The surface this binder covers is mostly helical and chemically varied. Nonpolar side chains gather in one region, arginines line several helices, and the loops contribute acidic residues. It belongs to an RNA polymerase sigma factor from Actinomycetes, and the sequence shown may be only one domain of that protein.

Target sequence: MPKGGHHDASTRDAPVTGAAVDPRAAPDLNDAEVIRRSLTEPECFSALFERYGRQIHHYAARRLGTQAAEDIVAETFFVAFRRRASYDLAQPVARPWLYGVATNLIARHRRTEERMYRALQRTGLDPLPEPLAEAVVRRVDAQVEDRRLAGTLAALHRRDRDVLLLVAWAELTYEEVAAALDIPVGTVRSRLNRARRKIRTALGDTDPTEEER

Starting antibody Fv: VH: DVQLQESGPSLVKPSQTLSLTCSVTGDSVTGDRWSWIRKFPGNRLEYMGYVEGPNNTYYNPSLKSRISITRDTSKNQYYLDLNSVTTEDTATYYCANLRNHYWGQGTLVTVSA VL: DIVLTQSPATLSVTPGNSVSLSCRASQSNNMSVHWYQQKSHESPRLLIKAILFRMSGIPSRFSGSGSGTDFTLSINSVETEDFGMYFCQQNENGIRTFGGGTKLEIK

Here is the predicted structure of the unmutated complex.
């Protein structure tokens, strides 16, 4: 299958005249059309990777670090490809679905770390001292806040953290998060509110009077 | 590493169409929302609209009859067309990907006879 | 569309003092509120994402808070580099609006 779409370099204001070659190239299909076509032409699915691979990588890297993110991206698109027949074709945008797959895979990768952290807390050992952190840390104010935020995110219940980060980092709407995680929108709102409150408290100087209004 | 750069005329006459190009390097225009924002001389910002994927656009209702935002995936560019401009359309125009926090440098467009 | 009302329009402050900038939304629900700084001749810079999340590289003296329809950007111990325009911006289902802005200037 040939080339990406040749767009209107010369005829920007009169585009559709004479473009009678009917099979649109994959870049010109919406996500549902790409997925539907990929049921018989599997290579068409690569258009979703081109559209969303970088976003998924950034999201995974912010949650698990850069090294793990490559595996998460590969696993996300592999799982999405295998499940493409069950995609709801009434949904023209697959972005929330892909973030949902990625979020579930991220949760599976973090369970071992959470278990290890709890074990370290029970033994009284410091979570890995960062002897290199003392040598690397130069911007105390920013890094202190980052550590507290990271610690607070790790301490949130997984379900609250997933909602918070899908909204805050992936910028999904509440309805998109609901679809991504297969939960009611009301649950999205309650989890988000709970997560935000915990983050504000952990960052210190939370003003109780702001809640009275 | 991702860069957005506006280009187009700096002076447009009333009643003409303002046409701007945003050239994107380091990311693809294919898979996200790509926006235009303008700043008026009084420092007020106005969100103008976006294009996302094939034929998925949003336009600010205040501009809806005059605005068109399109893309060219082969050139990795997207465009603003604003018809029937008046002096009230004098502003600095920015292209942006707000989800990923990329902004162009902005280009001042003056509408004047 | 949701209207964002920022107050005050101008805030004069002596460096070293702390300030709070207000953003009020015409509706609650489904709100993602962001805070931008724009200095003269620069593009807007995102400071706080989704009410609470300070962006990487933004000094810890900036913090965000709020709920419902009332949102606040706080700057503890303002520095001379902080003067400029501050905008709140909301994102509901991909539809974005900006507040009218607050100018932070030296007293």
């Amino acid at each position: 299958m040939p080339k990406g779409g040749h767009h209107d370099a010369s005829t920007r204001d009169a585009p559709v005249t004479g473009a009678a070659v009917d099979p649109r190239a994959a870049p010109d299909l919406n996500d549902a059309e790409v997925i539907r076509r990929s049921l018989t032409e599997p290579e068409c699915f690569s258009a979703l990777f081109e559209r969303y691979g970088r976003q998924i990588h950034h999201y995974a890297a912010r949650r698990l670090g850069t090294q793990a993110a490559e595996d998460i991206v590969a696993e996300t698109f592999f799982v999405a490809f295998r499940r493409r027949a069950s995609y709801d074709l009434a949904q023209p945008v697959a972005r929330p679905w892909l973030y949902g797959v990625a979020t579930n895979l991220i949760a599976r990768h973090r369970r071992t770390e959470e278990r290890m952290y709890r074990a370290l807390q029970r033994t009284g050992l410091d979570p890995l001292p960062e002897p290199l952190a003392e040598a690397v840390v130069r911007r105390v104010d920013a890094q202190v806040e980052d550590r507290r935020l990271a610690g607070t995110l790790a301490a949130l219940h997984r379900r609250d953290r997933d909602v918070l980060l899908l909204v805050a980092w992936a910028e999904l709407t509440y309805e998109e998060v609901a679809a991504a995680l297969d939960i009611p929108v009301g649950t999205v709102r309650s989890r988000l509110n709970r997560a935000r409150r915990k983050i504000r408290t952990a960052l210190g100087d939370t003003d109780p009077t702001e809640e009275e209004r | 590493d991702v860069q957005l750069q506006e280009s187009g005329p700096s002076l447009v006459k009333p009643s003409q169409t303002l046409s701007l190009t945003c050239s994107v390097t380091g990311d693809s225009v294919t898979g996200d929302r790509w926006s235009w924002i303008r700043k008026f001389p009084g420092n007020r910002l106005e969100y103008m609209g976006y294009v996302e994927g094939p034929n998925n656009t949003y336009y600010n209702p205040s501009l809806k009859s005059r605005i068109s935002i399109t893309r060219d995936t082969s050139k990795n560019q997207y465009y603003l067309d604003l018809n029937s401009v008046t002096t009230e359309d004098t502003a600095t125009y920015y292209c942006a990907n707000l989800r990923n926090h990329y902004w162009g440098q902005g280009t001042l467009v003056t509408v004047s006879a | 569309d949701i209207v964002l009302t920022q107050s005050p329009a101008t805030l004069s402050v002596t460096p070293g003092n702390s300030v709070s900038l207000s953003c009020r939304a015409s509706q609650s629900n489904n709100m993602s509120v962001h805070w931008y700084q724009q200095k003269s001749h620069e593009s807007p810079r995102l400071l706080i994402k989704a009410i609470l999340f300070r962006m990487s590289g933004i000094p810890s003296r900036f913090s965000g808070s709020g709920s419902g329809t009332d949102f606040t950007l706080s700057i503890n111990s303002v520095e001379t580099e902080d003067f400029g325009m501050y905008f709140c911006q909301q994102n509901e289902n991909g539809i974005r609006t900006f507040g009218g802005g607050t100018k932070l200037e030296i007293k």

Every structure and binding effect here is a computational prediction, with no experimental measurement behind it. Binder residues carry H: for the heavy chain or L: for the light chain, and unprefixed residues belong to the target. Numbering runs sequentially along each chain and follows no antibody scheme.

At the outset, the heavy chain lies against Asp28 to Asn30 and Arg51 to Gln55, while the light chain covers residues scattered from Glu145 to Arg200. Both chains reach Glu171. Each trial is compared with the baseline, the best design up to that point.

After L:Phe53→Leu and L:Asn93→Tyr in trial 1, the binder is expected to lose affinity relative to the baseline. In CDR-L2, the phenylalanine rests among Leu149, Leu153, Leu164 and Ala168, whereas leucine only grazes Ile199. In CDR-L3, tyrosine keeps little of the asparagine's contact with Thr173. The binder shifts, and L:Asn91 loses its hydrogen bond to Glu171. Leucine may be too small to fill the nonpolar patch, though the two mutations cannot be separated. Neither is kept.

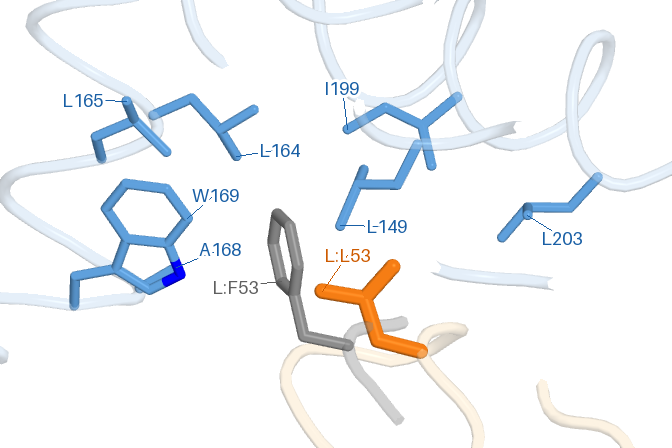
L:Phe53→Leu near Leu149, Leu164, Ala168 and Ile199, with the old side chain gray, the new one orange and target residues blue. Here and below, any dashes link polar atoms that lie close in one sampled model; the text follows the consensus of the predictions, so the two can differ.

Trial 2 combines H:Gly26→Thr, H:Leu98→Ile, L:Leu52→Gln and L:Asn91→Gly, and the set seems, by prediction, to hurt binding badly. The variant cannot be placed reliably on the target, so only the old contacts can guide us. The heavy-chain positions, in CDR-H1 and CDR-H3, have marginal contact with Arg54 and Glu171, respectively. L:Leu52 lies against Arg196, Ile199 and Arg200, where a polar amide may be a poor substitute, and glycine cannot make the side-chain hydrogen bonds available to L:Asn91 beside Glu171. The baseline stands.

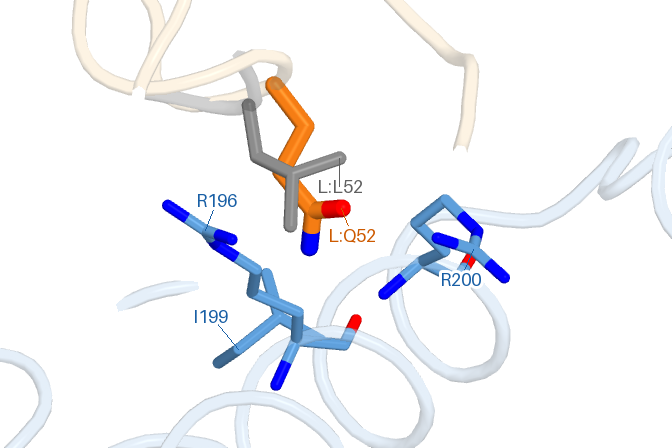
L:Leu52→Gln beside Arg196, Ile199 and Arg200, with the variant overlaid on the earlier design's pose.

Relative to the baseline, L:Met31→Phe and L:Gly94→Lys in trial 3 leave the predicted association about the same. L:Met31, in CDR-L1, makes backbone hydrogen bonds to Tyr174 and Arg196, which the phenylalanine merely brushes. The lysine finds no lasting partner, and neighboring L:Asn93 leaves Thr173. The contacts do not explain why these losses cost so little. The mutations are not carried forward.

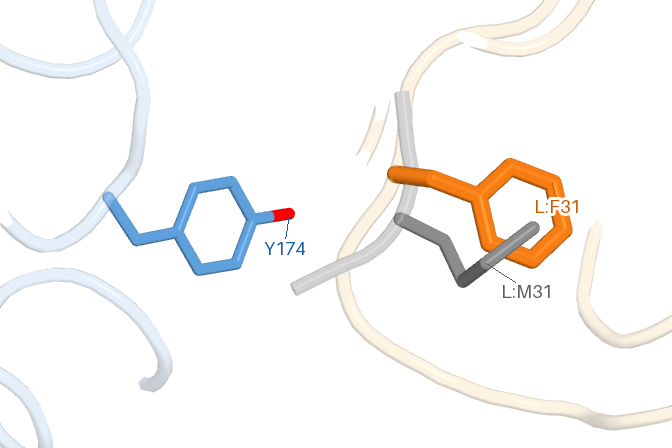
L:Met31→Phe next to the target's Tyr174.

Trial 4 introduces H:Gly31→Ile, H:Tyr102→Leu, L:Phe53→Gly and L:Gly94→Ser, and the modelled binder is likely looser than the baseline. Removing the ring at L:53 vacates the patch around Leu149 and Ala168. L:Ser94 gains a hydrogen bond to the Glu171 backbone, but L:Met31 loses its bonds to Tyr174 and Arg196. H:Ile31 only skims Glu50, Arg51 and Arg54, and H:102 has no stable contact before or after. The missing ring is a plausible cause, although this trial does not isolate it. All four are dropped.

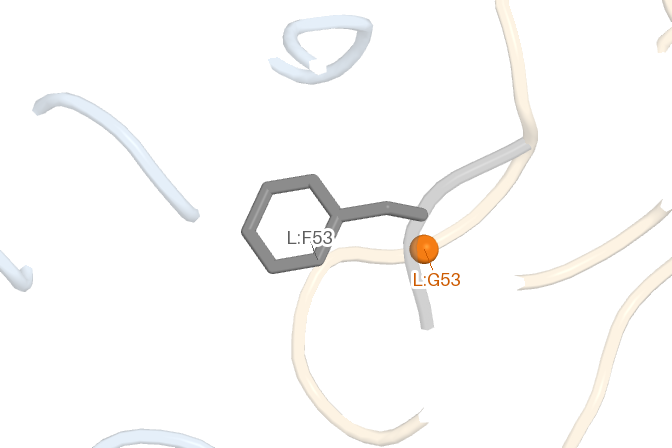
L:Phe53→Gly with the old binder overlaid on the new pose, where no target residue is near enough to draw.

With H:Gly31→Tyr alone, in trial 5, the binder is predicted to hold the target less tightly. This CDR-H1 glycine lies just within reach of Arg51 and Tyr52, and tyrosine presses against Arg51. The whole binder moves, however, bringing L:Leu52 to Leu203 and L:Phe53 to Trp169 while breaking the L:Met31 backbone bonds. A bulky residue may thus gain a local contact at the expense of the fit elsewhere. Glycine stays.

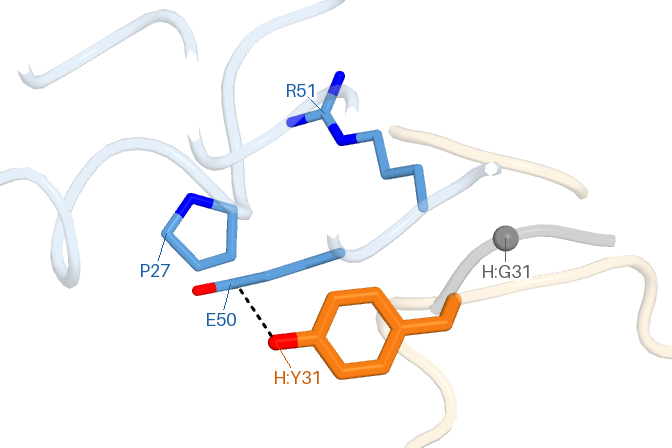
H:Gly31→Tyr near Pro27, Glu50 and Arg51.

After L:Asn29→Leu in trial 6, the binder is expected to show a large gain in affinity. The CDR-L1 residue itself hardly meets the target, brushing Tyr174 before and Arg196 afterward. Its neighbor L:Asn30 now rests against Leu192 and hydrogen-bonds to Arg196 through both backbone and side chain, while L:Met31 gives up its bond to that arginine and L:Asn93 leaves Thr173. The benefit is probably indirect, with leucine favoring a loop placement that presents L:Asn30 well. This design becomes the baseline.

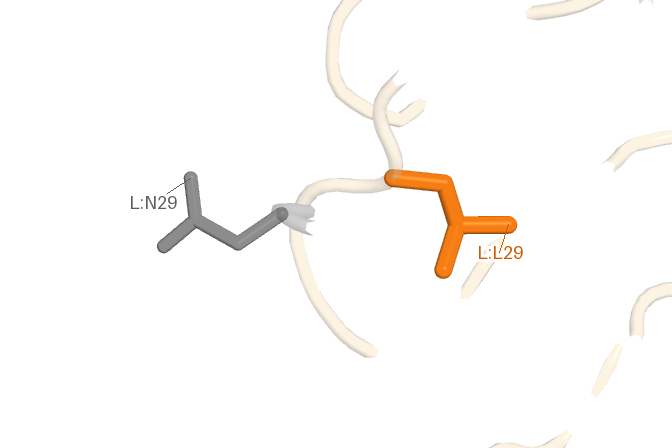
L:Asn29→Leu with the old binder overlaid on the new pose and no target residue close enough to appear.

Trial 7 pairs H:Gly31→Ala with H:Arg99→Lys, which seems to hurt predicted binding. Alanine makes firmer contact with Arg51. In the current baseline, H:Arg99 of CDR-H3 lies against the like-charged Arg95 but also forms a salt bridge with Glu176. Lysine stays near Arg95 and contacts Glu171, without the Glu176 bridge. Keeping the repulsion while losing the attraction could explain the result, despite a new bridge from H:Glu52 to Arg95, but the alanine may also contribute. The baseline is unchanged.

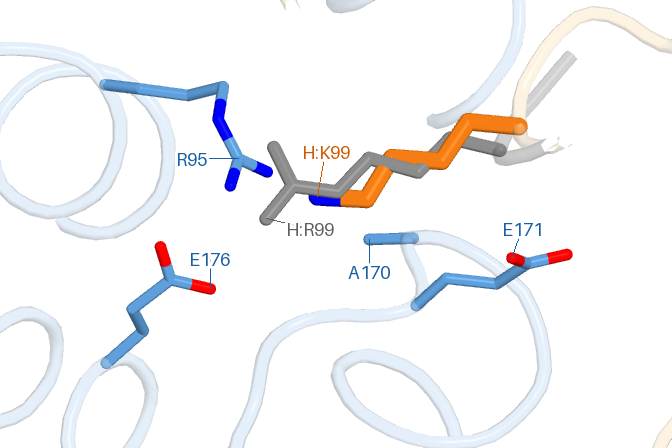
H:Arg99→Lys among Arg95, Glu171 and Glu176.

Relative to the baseline, H:Asp27→Asn, H:Asp32→Thr, L:Leu52→Gln and L:Gly94→His in trial 8 greatly weaken the computed association. The binder adopts a different pose. Both CDR-H1 positions disengage, giving up a light touch on Arg54 and the H:Asp32 hydrogen bond to Gln55, and L:52 loses its contact with Ile199. L:His94 nestles against Val167, Glu171 and Leu172 and hydrogen-bonds to their backbone. Even a well-connected new residue need not make up for losses across the interface, and the set is discarded.

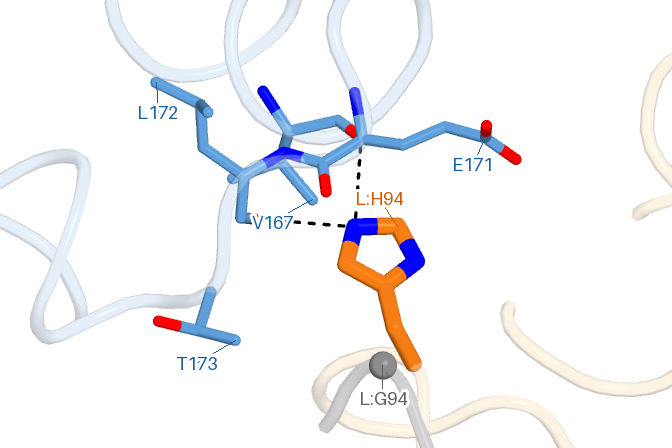
L:Gly94→His beside Val167, Glu171, Leu172 and Thr173, with the old binder overlaid on the new pose.

Trial 9 makes the single mutation L:Phe53→Tyr, and the modelled binder is likely much looser. Phenylalanine here contacts Leu149, Ala168 and Trp169. Tyrosine hydrogen-bonds to Arg62 and, of those nonpolar partners, retains only Leu149. Framework residue L:Lys49 also loses its bond to the Trp169 backbone. A hydroxyl is costly to bury without a partner, so it may draw the ring out of the patch toward a polar neighbor. Phenylalanine is retained.

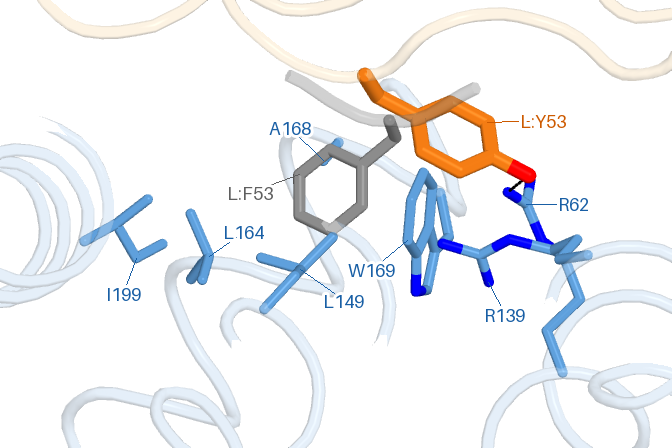
L:Phe53→Tyr with Arg62, Leu149, Ala168 and Trp169 among the surrounding target residues.

With H:Arg99→Val and L:Arg96→Ile in trial 10, the binder appears in the prediction to bind far less tightly. Valine gives up the salt bridge to Glu176 and scarcely reaches Arg95. Isoleucine, in CDR-L3, loses the bridge to Glu171 and finds nothing in its place. Short nonpolar side chains cannot pair with these carboxylates, which probably accounts for the loss, though the share of each mutation is unknown. Both are set aside.

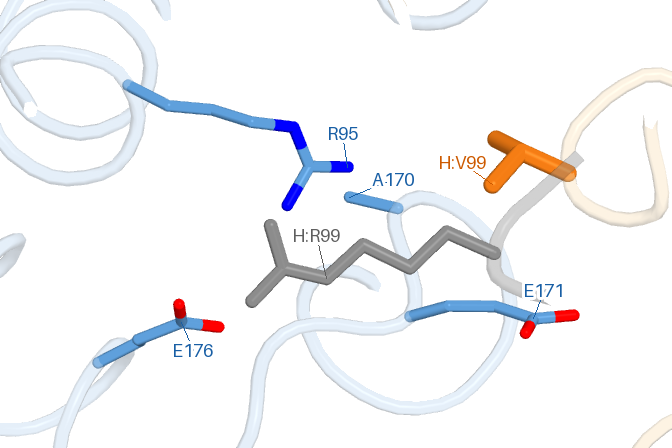
H:Arg99→Val near Arg95, Ala170, Glu171 and Glu176.

After H:Pro54→Gly and H:Asn100→Phe in trial 11, the binder is expected to gain affinity. In CDR-H2, glycine loosens the proline's contact with Asp28, Leu29 and Asn30. In CDR-H3, an asparagine that just reaches Gln55 becomes a ring lying against Arg54 and His58. As the binder resettles, H:Asp32 bonds backbone to backbone with Arg51, and H:Glu52 forms a salt bridge with Arg95. Aromatic rings sit well against arginine and histidine, but glycine's flexibility could matter too. Both mutations enter the baseline.

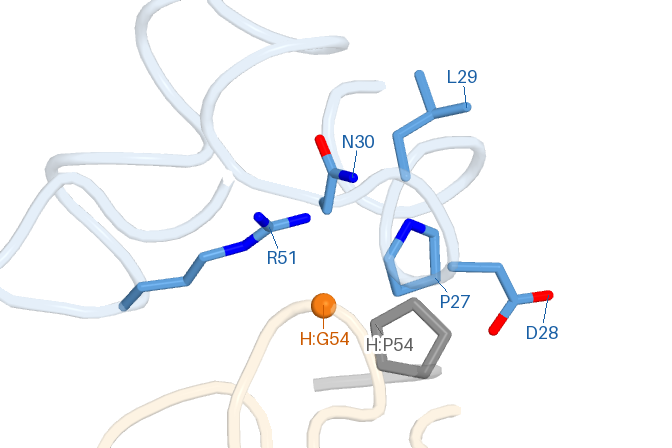
H:Pro54→Gly near Pro27, Asp28, Leu29, Asn30 and Arg51, with the old binder overlaid on the new pose.

Trial 12 brings together H:Gly31→Ser, H:Gly54→Pro, H:Arg99→Phe and L:Ser56→Lys, and the combination seems to hurt modelled binding. Serine meets Arg51, proline recovers its contacts with Asp28 to Asn30, and lysine comes just within reach of Arg138. H:Arg99, which by now hydrogen-bonds to Gln55, gives way to a ring touching Gln55, His58, Ala170 and Glu171. Meanwhile, L:Arg96 loses its bridge to Glu171 and L:Asn93 its bond to the Tyr174 backbone. The lost polar interactions may outweigh the added packing. None of these mutations is kept.

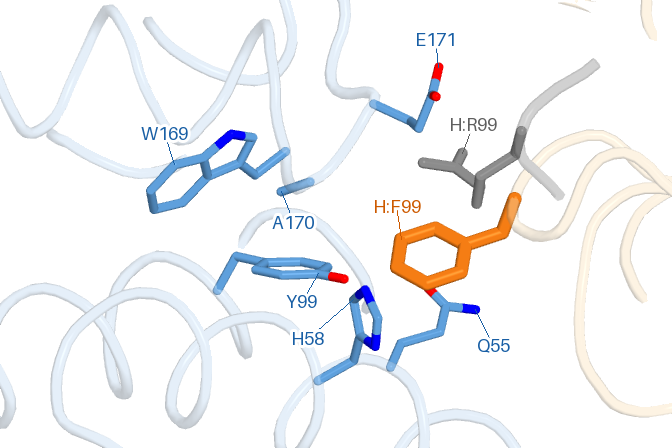
H:Arg99→Phe among Gln55, His58, Ala170 and Glu171.

Relative to the baseline, H:Gly53→Ala, H:Asn56→Val, H:Arg99→Glu and L:Leu52→Phe in trial 13 strengthen the predicted association. In CDR-H2, alanine and valine turn glancing contacts into close packing with Arg51 and Val93, respectively. L:Phe52 extends beyond the leucine's partner, Ile199, to Arg196, Arg200 and Leu203, a surface where aliphatic arginine stems can join nonpolar side chains in supporting a ring. H:Glu99 stays against Gln55 without the hydrogen bond, while H:Arg33 gains a bond to the Glu171 backbone. Fuller packing is a reasonable explanation, though no single mutation can take the credit. All four are carried forward.

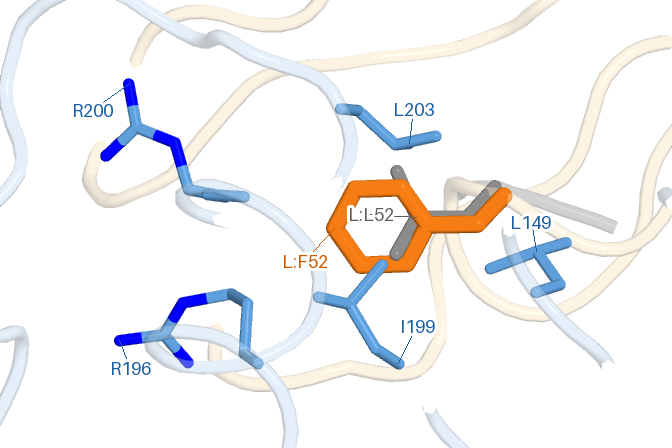
L:Leu52→Phe beside Arg196, Ile199, Arg200 and Leu203.

Trial 14 makes L:Phe53→Gly on its own, and the computed binder is likely far looser than the baseline. The ring is surrounded by Leu149, Leu153, Leu164, Leu165, Ala168 and Trp169, whereas glycine keeps only a trace of contact with Leu149. H:Arg33 and H:His101 lose their hydrogen bonds to Glu171, although L:Asn91 gains one. This isolates a mutation that trial 4 mixed with others, and supports reading the ring as a hydrophobic anchor. The baseline stands.

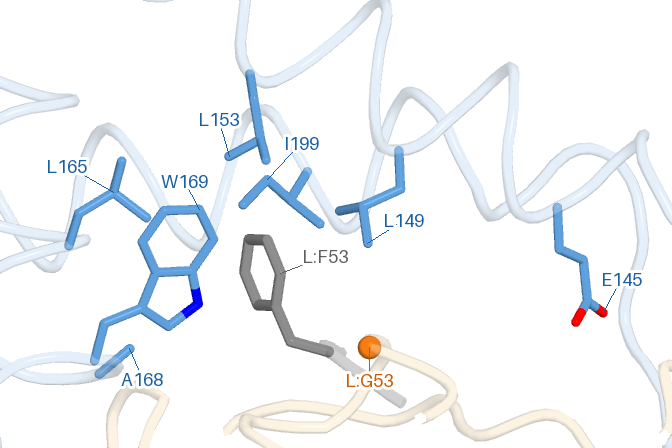
L:Phe53→Gly amid Leu149, Leu153, Leu165, Ala168 and Trp169.

With H:Arg33→Phe, H:Glu52→Phe, L:Lys49→Arg and L:Arg54→Phe in trial 15, the binder is predicted to bind less tightly. Both heavy-chain rings contact Val93, and H:Phe52 also reaches Asp31, but the H:Arg33 bond to the Glu171 backbone and the H:Glu52 bridge to Arg95 disappear. L:Arg49 preserves the lysine's interactions with Ala168 and Glu171, while L:Phe54 loses the arginine's faint contact with Gln143, Glu145 and Asp146. H:Ala53, H:Val56 and H:Phe100 also lose packing. Replacing paired polar groups with rings probably suits this region poorly, and the mutations are dropped.

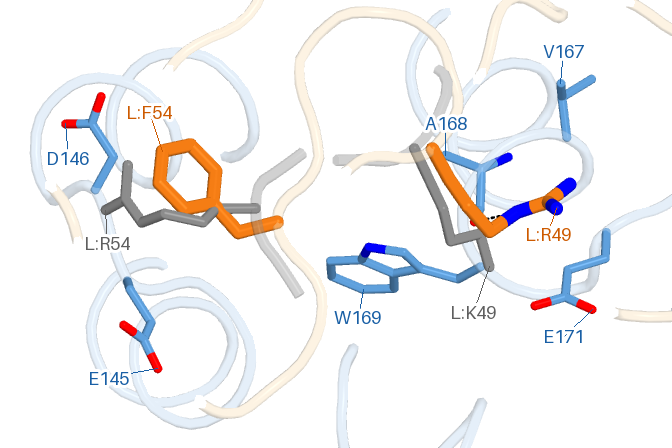
L:Lys49→Arg and L:Arg54→Phe near Glu145, Asp146, Ala168 and Glu171.

The best design overall comes from trial 13. It carries L:Asn29→Leu, L:Leu52→Phe, H:Gly53→Ala, H:Pro54→Gly, H:Asn56→Val, H:Arg99→Glu and H:Asn100→Phe. It is predicted to bind far better than the starting Fv, and its interface is modelled with confidence.

Final sequence: VH: DVQLQESGPSLVKPSQTLSLTCSVTGDSVTGDRWSWIRKFPGNRLEYMGYVEAGNVTYYNPSLKSRISITRDTSKNQYYLDLNSVTTEDTATYYCANLEFHYWGQGTLVTVSA VL: DIVLTQSPATLSVTPGNSVSLSCRASQSLNMSVHWYQQKSHESPRLLIKAIFFRMSGIPSRFSGSGSGTDFTLSINSVETEDFGMYFCQQNENGIRTFGGGTKLEIK

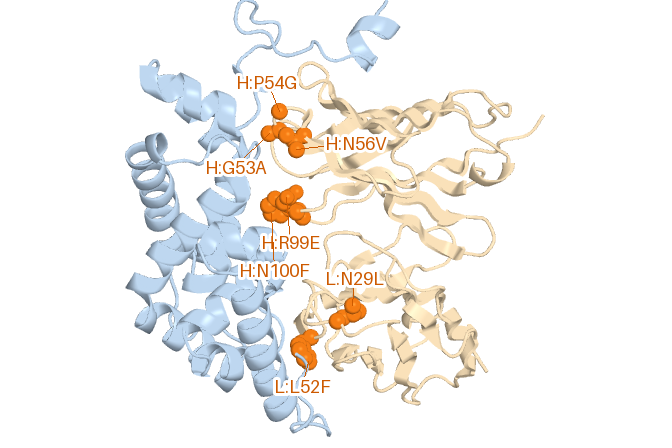
The whole final complex, with the target pale blue, the binder pale orange and side chains that differ from the start shown as orange spheres.

For this target, the predictions most clearly favor phenylalanine at L:53, filling the nonpolar patch from Leu149 to Trp169, and leucine at L:29, which seems to help L:Asn30 engage Leu192 and Arg196. With less certainty, because they arrive in groups, they favor rings at L:52 against Ile199 and Leu203 and at H:100 against Arg54 and His58, small nonpolar side chains at H:53 and H:56, and glycine at H:54.

The favored polar contacts run from L:Lys49, H:Arg33 and H:His101 to Glu171, from H:Glu52 to Arg95, and from H:Asp27 and H:Asp32 to Arg54 and Gln55. H:99 changes partners with the pose and accepts glutamate in the best design, so it need not be positive. The predictions argue against shrinking L:53, giving its ring a hydroxyl, or replacing H:Gly31 with a bulky residue. More tentatively, they discourage glutamine at L:52 and trading salt bridges for nonpolar side chains.